Engineer: The target is an aspartyl-phosphate phosphatase Spo0E family protein from Clostridium: MYLPQKYINKEKYMNLKLRIINKELESLRALLHFLLNHKDPTDKMVVCCSQQLDEVIVKYQKIKATCKKAA

The starting nanobody, numbered sequentially along its chain, is: QVQLQESGGGLVQAGGSLRLSCTTSGRLSNDYSMSWFRQAPGEEREFVGAISLSTGSTDYADSVKGRFTISRDNAKNTFYLQMNSLKTEDTAVYYCAAINPSDEDPNAGFDYWGQGTQVTVSS

Predicted complex (target, then binder):
Amino acid sequence: MYLPQKYINKEKYMNLKLRIINKELESLRALLHFLLNHKDPTDKMVVCCSQQLDEVIVKYQKIKATCKKAA
Amino acid sequence: QVQLQESGGGLVQAGGSLRLSCTTSGRLSNDYSMSWFRQAPGEEREFVGAISLSTGSTDYADSVKGRFTISRDNAKNTFYLQMNSLKTEDTAVYYCAAINPSDEDPNAGFDYWGQGTQVTVSS
Repeated sequence: MYLPQKYINKEKYMNLKLRIINKELESLRALLHFLLNHKDPTDKMVVCCSQQLDEVIVKYQKIKATCKKAA
Repeated sequence: QVQLQESGGGLVQAGGSLRLSCTTSGRLSNDYSMSWFRQAPGEEREFVGAISLSTGSTDYADSVKGRFTISRDNAKNTFYLQMNSLKTEDTAVYYCAAINPSDEDPNAGFDYWGQGTQVTVSS
């Protein structure tokens, strides 16, 4: 089932996407900070977390660019 | 195609608790987030909270923070909204909705919505 735009306008929809991604960023930054306090920067867990953070940053930049165009 | 179904709504006294369920008809990919919304009569749908399937991070609207908790049971394709310390202003139809925040289409809405479950909080 899908919803027409009348349930949530485009601006609210895009802001929610940014809000969700920001929470992912906060979570991953906190985890990376914790891991770096306990592990070598070359540790597999540190590298994996850093790569995941990079992926989420790319998602954020793409959505932010889309919001500027829709405005 | 994934279908969402809410359940667990009902009548509850202020200060009480209620737990809503959202079942999915199939497995959502980890790119999705599951969100809860609510809508009171004559108002627009209001964001309540979300859980990321990839990171497990949760987010809540200020009006419910500290009172509501979102959780997931991966084995059952089920998401929960635990509502504690309920207030009369929490009265609304509650919806679950799935979004892929990586979807770049500016005309896309939430990919999937449930039909809603009524929560009524009496004083």

Analyst: Every structure and binding effect discussed here is computed, not measured.

Engineer: The first mutation is E104T, in the binder's CDR3, where E104 forms a salt bridge with target K62. Is complex formation favoured or disfavoured?

Analyst: Neither; predicted binding is about the same, so the starting design remains our reference, the best so far on which each mutant is built. T104 gives up the salt bridge but rests against target K62 and I63, suggesting that the charge is dispensable.

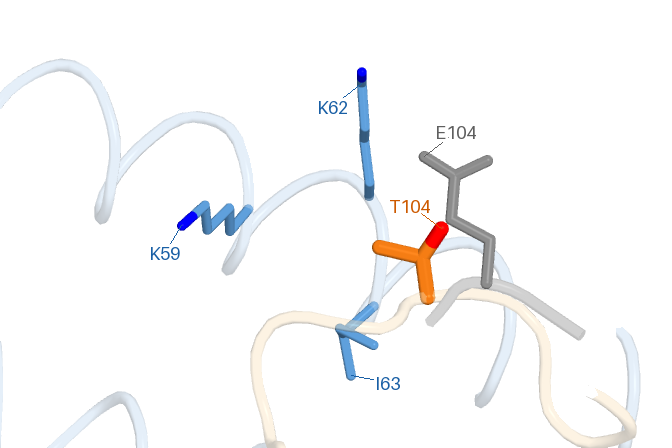
E104T beside target K59, K62 and I63, with the old side chain gray, the new one orange and target residues blue. Dashes in these pictures mark polar contacts in a single prediction; the description keeps to bonds found in a majority of the models.

Engineer: Binder P106, also in CDR3, lies against target T66. Is P106A affinity-enhancing, affinity-reducing or neutral?

Analyst: Neutral, as modelled. A106 only grazes target Y13 and M14, and the binder loses its salt bridge to K62 and hydrogen bond to K10, apparently at little net cost.

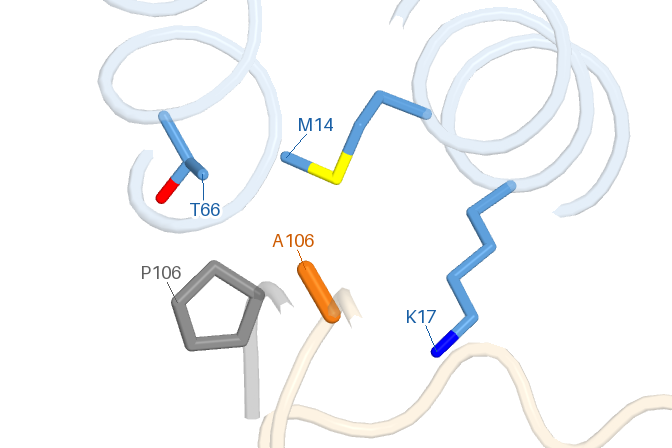
P106A with target M14, K17 and T66, the old binder overlaid on the new pose.

Engineer: In CDR2, D59 pairs with target R19 and touches K23. D59E would impair recognition. True?

Analyst: Not true; predicted recognition stays steady. E59 keeps both contacts, salt bridge included, so the site seems to accommodate the longer acid.

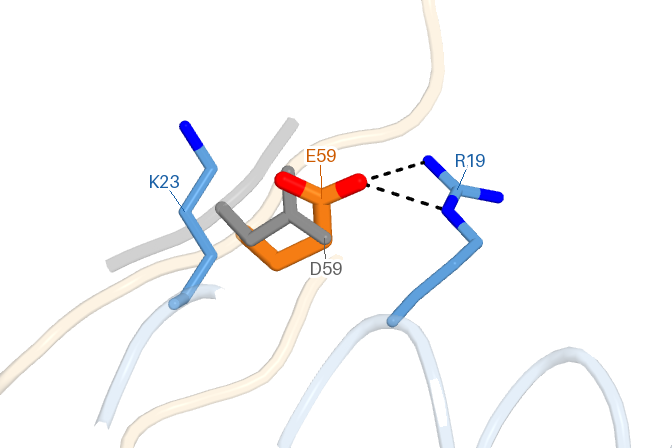
D59E with target R19 and K23.

Engineer: P101 in CDR3 sits against target I20 and I21. If we make P101L, do we lose affinity?

Analyst: No, we gain a great deal in the prediction, and this becomes the reference. L101 keeps both isoleucines and reaches target K17 and K59, while binder S54 and the N100 backbone gain hydrogen bonds to target E24 and K17, respectively. Leucine probably fills this hydrophobic patch better, with the lysines' hydrocarbon stems adding surface.

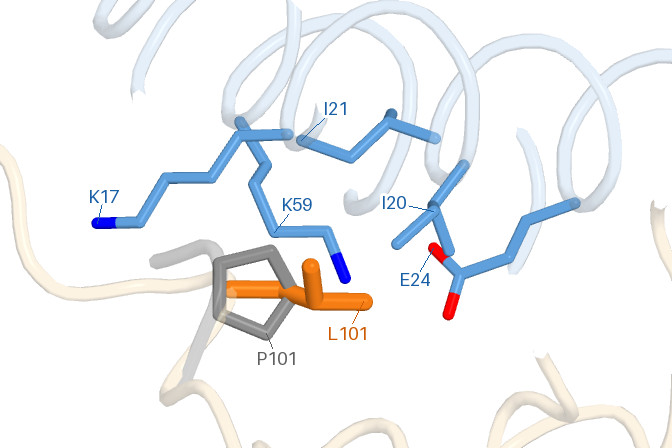
P101L among target K17, I20, I21, E24 and K59.

Engineer: L101G removes the side chain touching target K17, I20, I21 and K59. Does that favour or disfavour the complex?

Analyst: It is predicted to disfavour it strongly. No reliable bound arrangement emerges, so contacts cannot be described, but glycine presumably leaves the patch uncovered and loosens the loop.

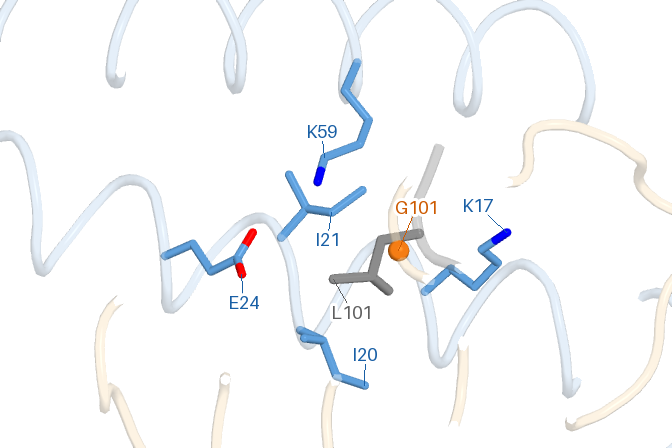
L101G with target K17, I20, I21, E24 and K59.

Engineer: S57 in CDR2 touches target K23. How would you classify S57R?

Analyst: Sharply affinity-reducing, by prediction. The binder cannot be placed with confidence here either. A long, positive side chain beside that lysine may bring crowding or repulsion.

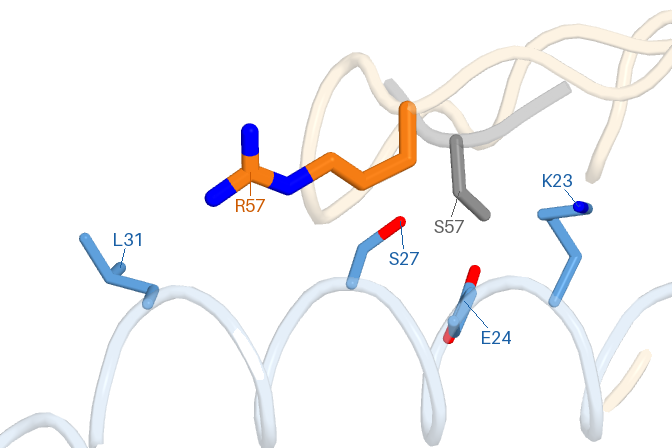
S57R near target K23, E24, S27 and L31.

Engineer: L101V shortens the binder leucine that spans target K17, I20, I21 and K59. Is it true that recognition would suffer?

Analyst: True, it is expected to suffer. V101 holds the isoleucines but reaches neither lysine, much like proline. Reach seems to matter as well as hydrophobicity.

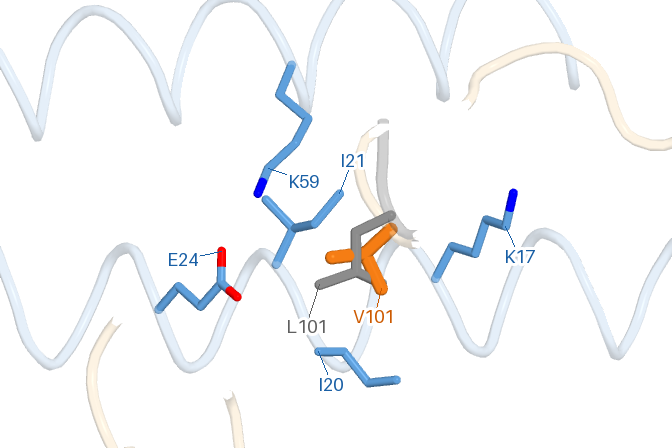
L101V with target K17, I20, I21, E24 and K59.

Engineer: S54 in CDR2 hydrogen-bonds to target E24. Does S54L cost us affinity?

Analyst: No, predicted affinity rises, and S54L joins P101L in the reference. L54 lies against target E24 and Q52, and that broader packing probably outweighs the lost hydrogen bond.

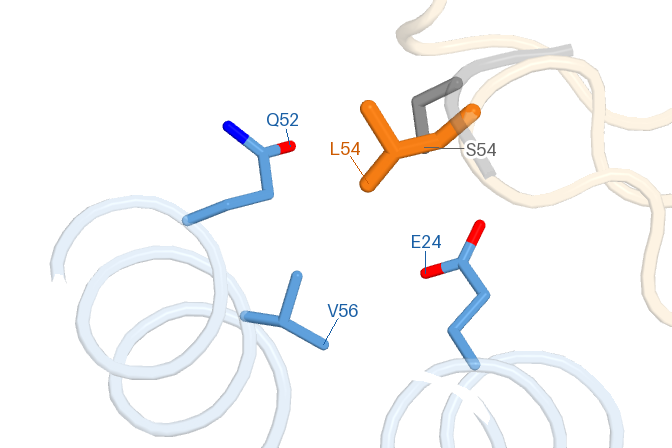
S54L beside target E24, Q52 and V56.

Engineer: Binder E104 now touches target I63 besides pairing with K62, and binder P106 meets target K10, M14 and T66. Is complex formation favoured by E104V with P106I?

Analyst: It is essentially unaffected in the prediction. V104 keeps both neighbours without the salt bridge, while I106 shifts to target I8 and Y13. This looks like an even trade of contacts.

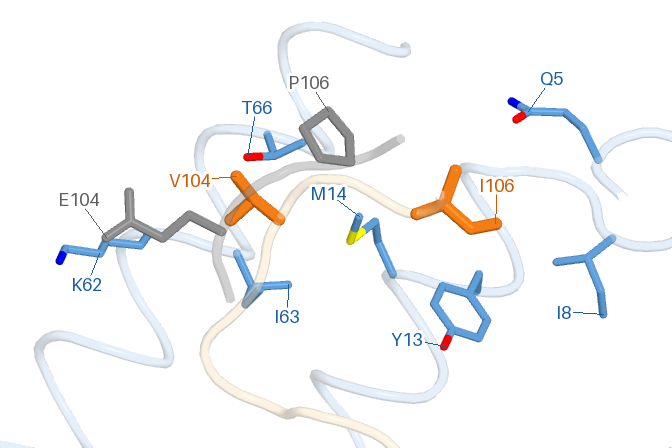
E104V and P106I with target I8, Y13, M14, K62, I63 and T66, the old binder overlaid on the new pose.

Engineer: T58 in CDR2 only brushes target K23. Is T58W enhancing, reducing or neutral?

Analyst: Neutral for computed affinity. W58 makes the same marginal contact, so its bulk probably points away from the target.

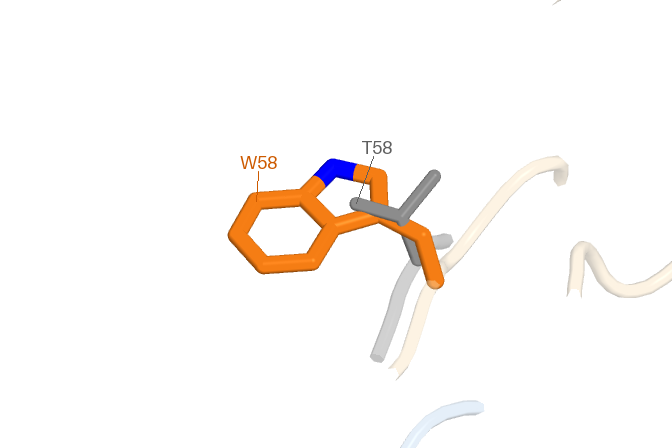
T58W, with no target residue close enough to draw.

Engineer: Take E104A with P106A, replacing the binder glutamate at target K62 and I63 and the proline at K10, M14 and T66. The pair would impair recognition. True?

Analyst: Not true; predicted recognition improves, and both mutations enter the reference. A104 keeps its two neighbours and adds a backbone hydrogen bond to target T66, while A106 stays on target K10 and M14. Small side chains may let the loop settle closer. P106A alone is neutral in the starting design and E104A has no single mutant, so neither earns separate credit.

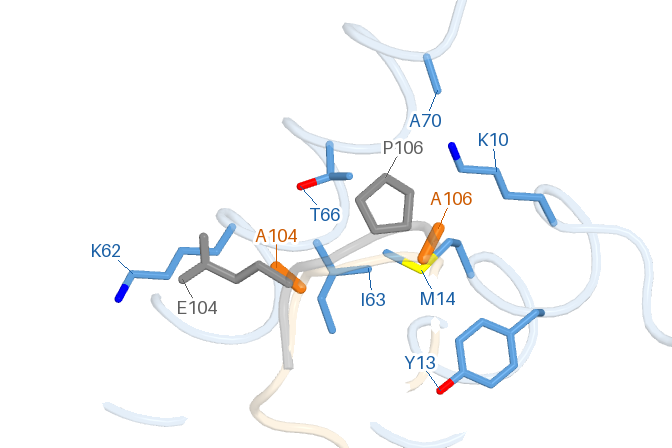
E104A and P106A with target K10, M14, K62, I63 and T66.

Engineer: G109 in CDR3 has no consistent target contact in this reference. If we make G109V, do we lose affinity?

Analyst: No, modelled affinity is kept. V109 just skims target Y2, probably too lightly to help.

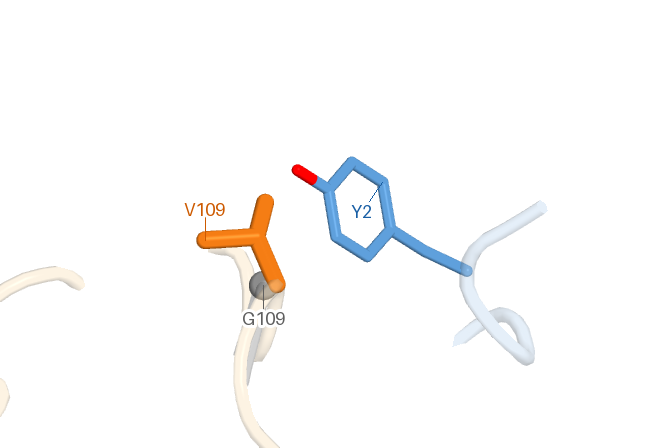
G109V near target Y2.

Engineer: T55 in CDR2 nestles against target E24, S27 and L28. Is the complex favoured or disfavoured by T55S?

Analyst: Heavily disfavoured, according to the prediction. S55 hydrogen-bonds to target E24 and still touches L28, but loses S27. Elsewhere, binder F37, S57 and L101 lose contact with target I8, K23 and K59, respectively. Threonine's methyl group may seat the binder in a way that extra hydrogen bonds cannot replace.

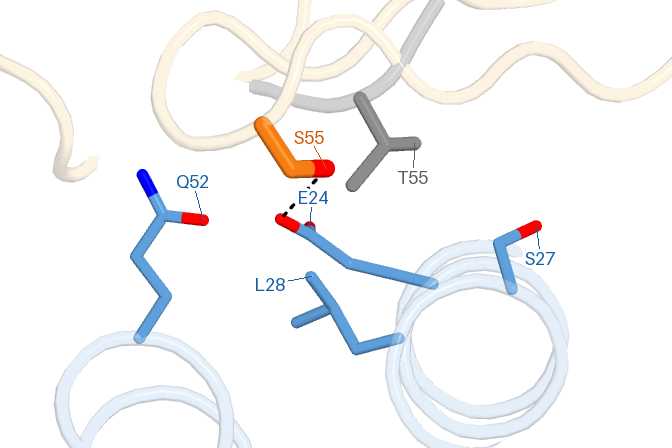
T55S with target E24, S27, L28 and Q52.

Engineer: Binder L54 covers target E24 and Q52, and binder T55 covers E24, S27 and L28. How do you classify L54V with T55D?

Analyst: As greatly reducing predicted affinity. V54 makes only glancing contacts, and D55 hydrogen-bonds to target S27 and touches L28 but leaves E24. Lost packing and an acid placed near that glutamate could both contribute; this mutant cannot separate them.

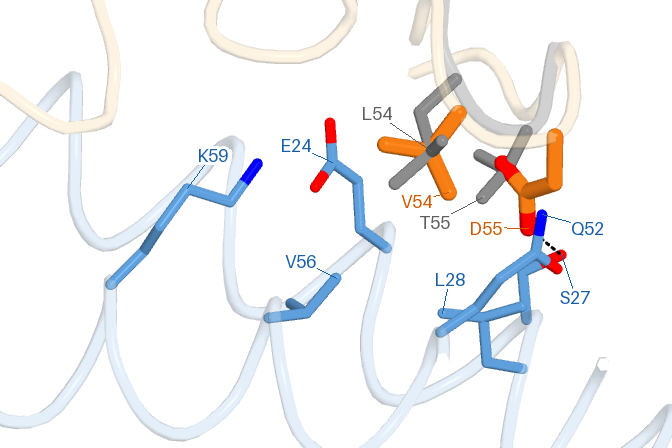
L54V and T55D with target E24, S27, L28, Q52, V56 and K59.

Engineer: A108 in CDR3 rests on target Y13. A108W would impair recognition. True?

Analyst: Not true; recognition is expected to hold steady. W108 keeps target Y13 and adds K10, and binder D103 gains a salt bridge to target K17. The contacts do not explain why no benefit follows.

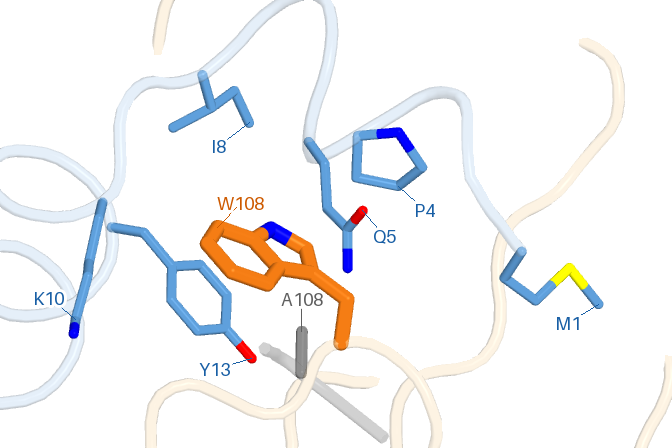
A108W near target M1, P4, Q5, I8, K10 and Y13.

Engineer: Binder D59 still has its salt bridge to target R19 and its contact with K23. Do we lose affinity with D59W?

Analyst: Yes, predicted affinity falls. W59 spreads over target L16, R19, I20 and K23, but the salt bridge goes, and R19 also loses its contact with binder F47 and its hydrogen bond to the binder's Y60 backbone. The large ring may fit awkwardly here.

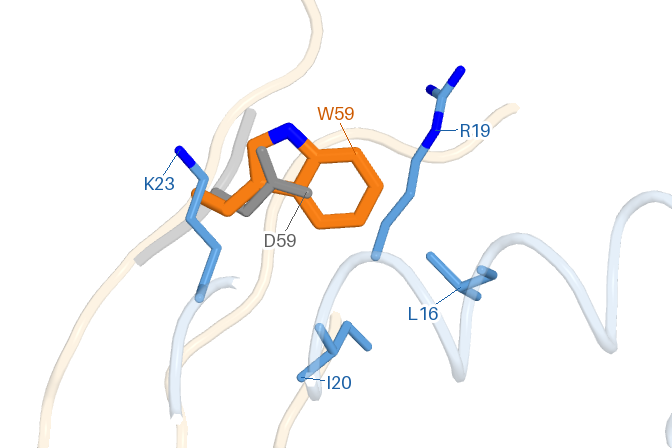
D59W with target L16, R19, I20 and K23.

Engineer: Binder A104 touches target K62 and I63, with a backbone hydrogen bond to T66. Does A104S favour or disfavour complex formation?

Analyst: Neither, as computed. S104 preserves all those interactions, consistent with one small side chain standing in for another.

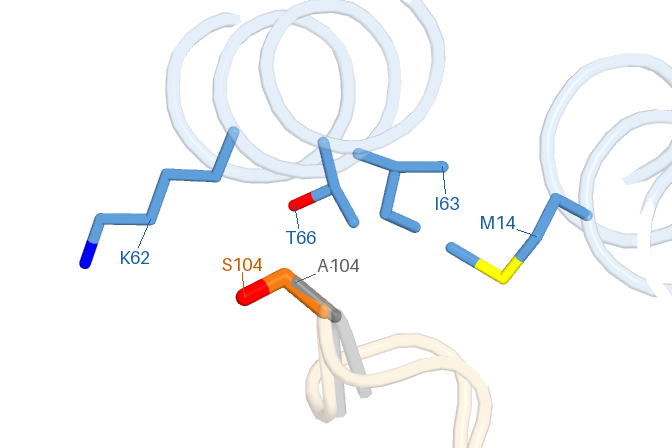
A104S with target M14, K62, I63 and T66.

Engineer: D59Y replaces the binder aspartate that pairs with target R19 and touches K23. Enhancing, reducing or neutral?

Analyst: Neutral in the prediction. Y59 lies against target L16, R19 and K23, and gives up the same R19 interactions as the tryptophan mutant. Those losses alone therefore cannot explain tryptophan's penalty; the smaller ring may fit well enough to compensate.

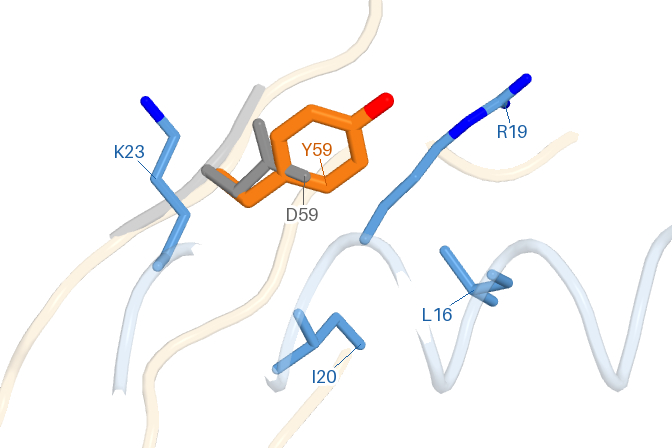
D59Y with target L16, R19, I20 and K23.

Engineer: Which design ranks best overall?

Analyst: The one carrying S54L, P101L, E104A and P106A. It is predicted to bind far better than the start, with a confidently modelled interface: QVQLQESGGGLVQAGGSLRLSCTTSGRLSNDYSMSWFRQAPGEEREFVGAISLLTGSTDYADSVKGRFTISRDNAKNTFYLQMNSLKTEDTAVYYCAAINLSDADANAGFDYWGQGTQVTVSS

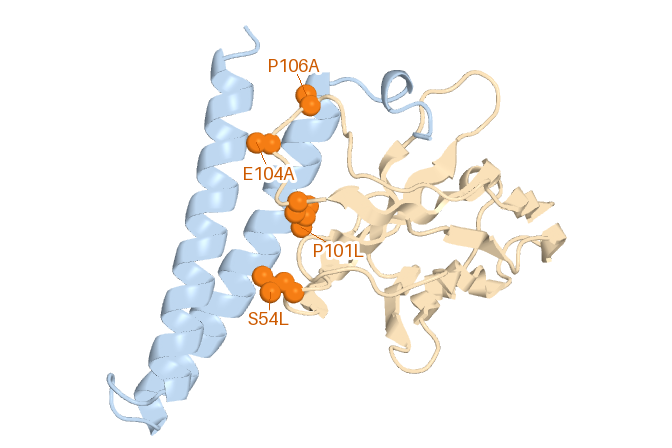
The whole final complex, with the target pale blue, the binder pale orange and side chains that differ from the start as orange spheres.

Engineer: What does this target want from a binder?

Analyst: The predictions favour well-fitted packing against its helices: leucine at binder position 101 to span target K17, I20, I21 and K59, leucine at 54 against target E24 and Q52, and threonine at 55 against target E24, S27 and L28. They also favour small residues together at binder 104 and 106, with alanine or serine at 104 and alanine at 106. Binder 59 accepts aspartate, glutamate or tyrosine opposite target R19. Framework residues F37, E44 and F47 also meet the target, though no mutant tests their importance.

On the binder, the predictions argue against glycine, valine or proline at 101, serine at 55, valine at 54 combined with aspartate at 55, arginine at 57 and tryptophan at 59. Extra bulk at 58, 108 or 109 is tolerated but brings no expected gain.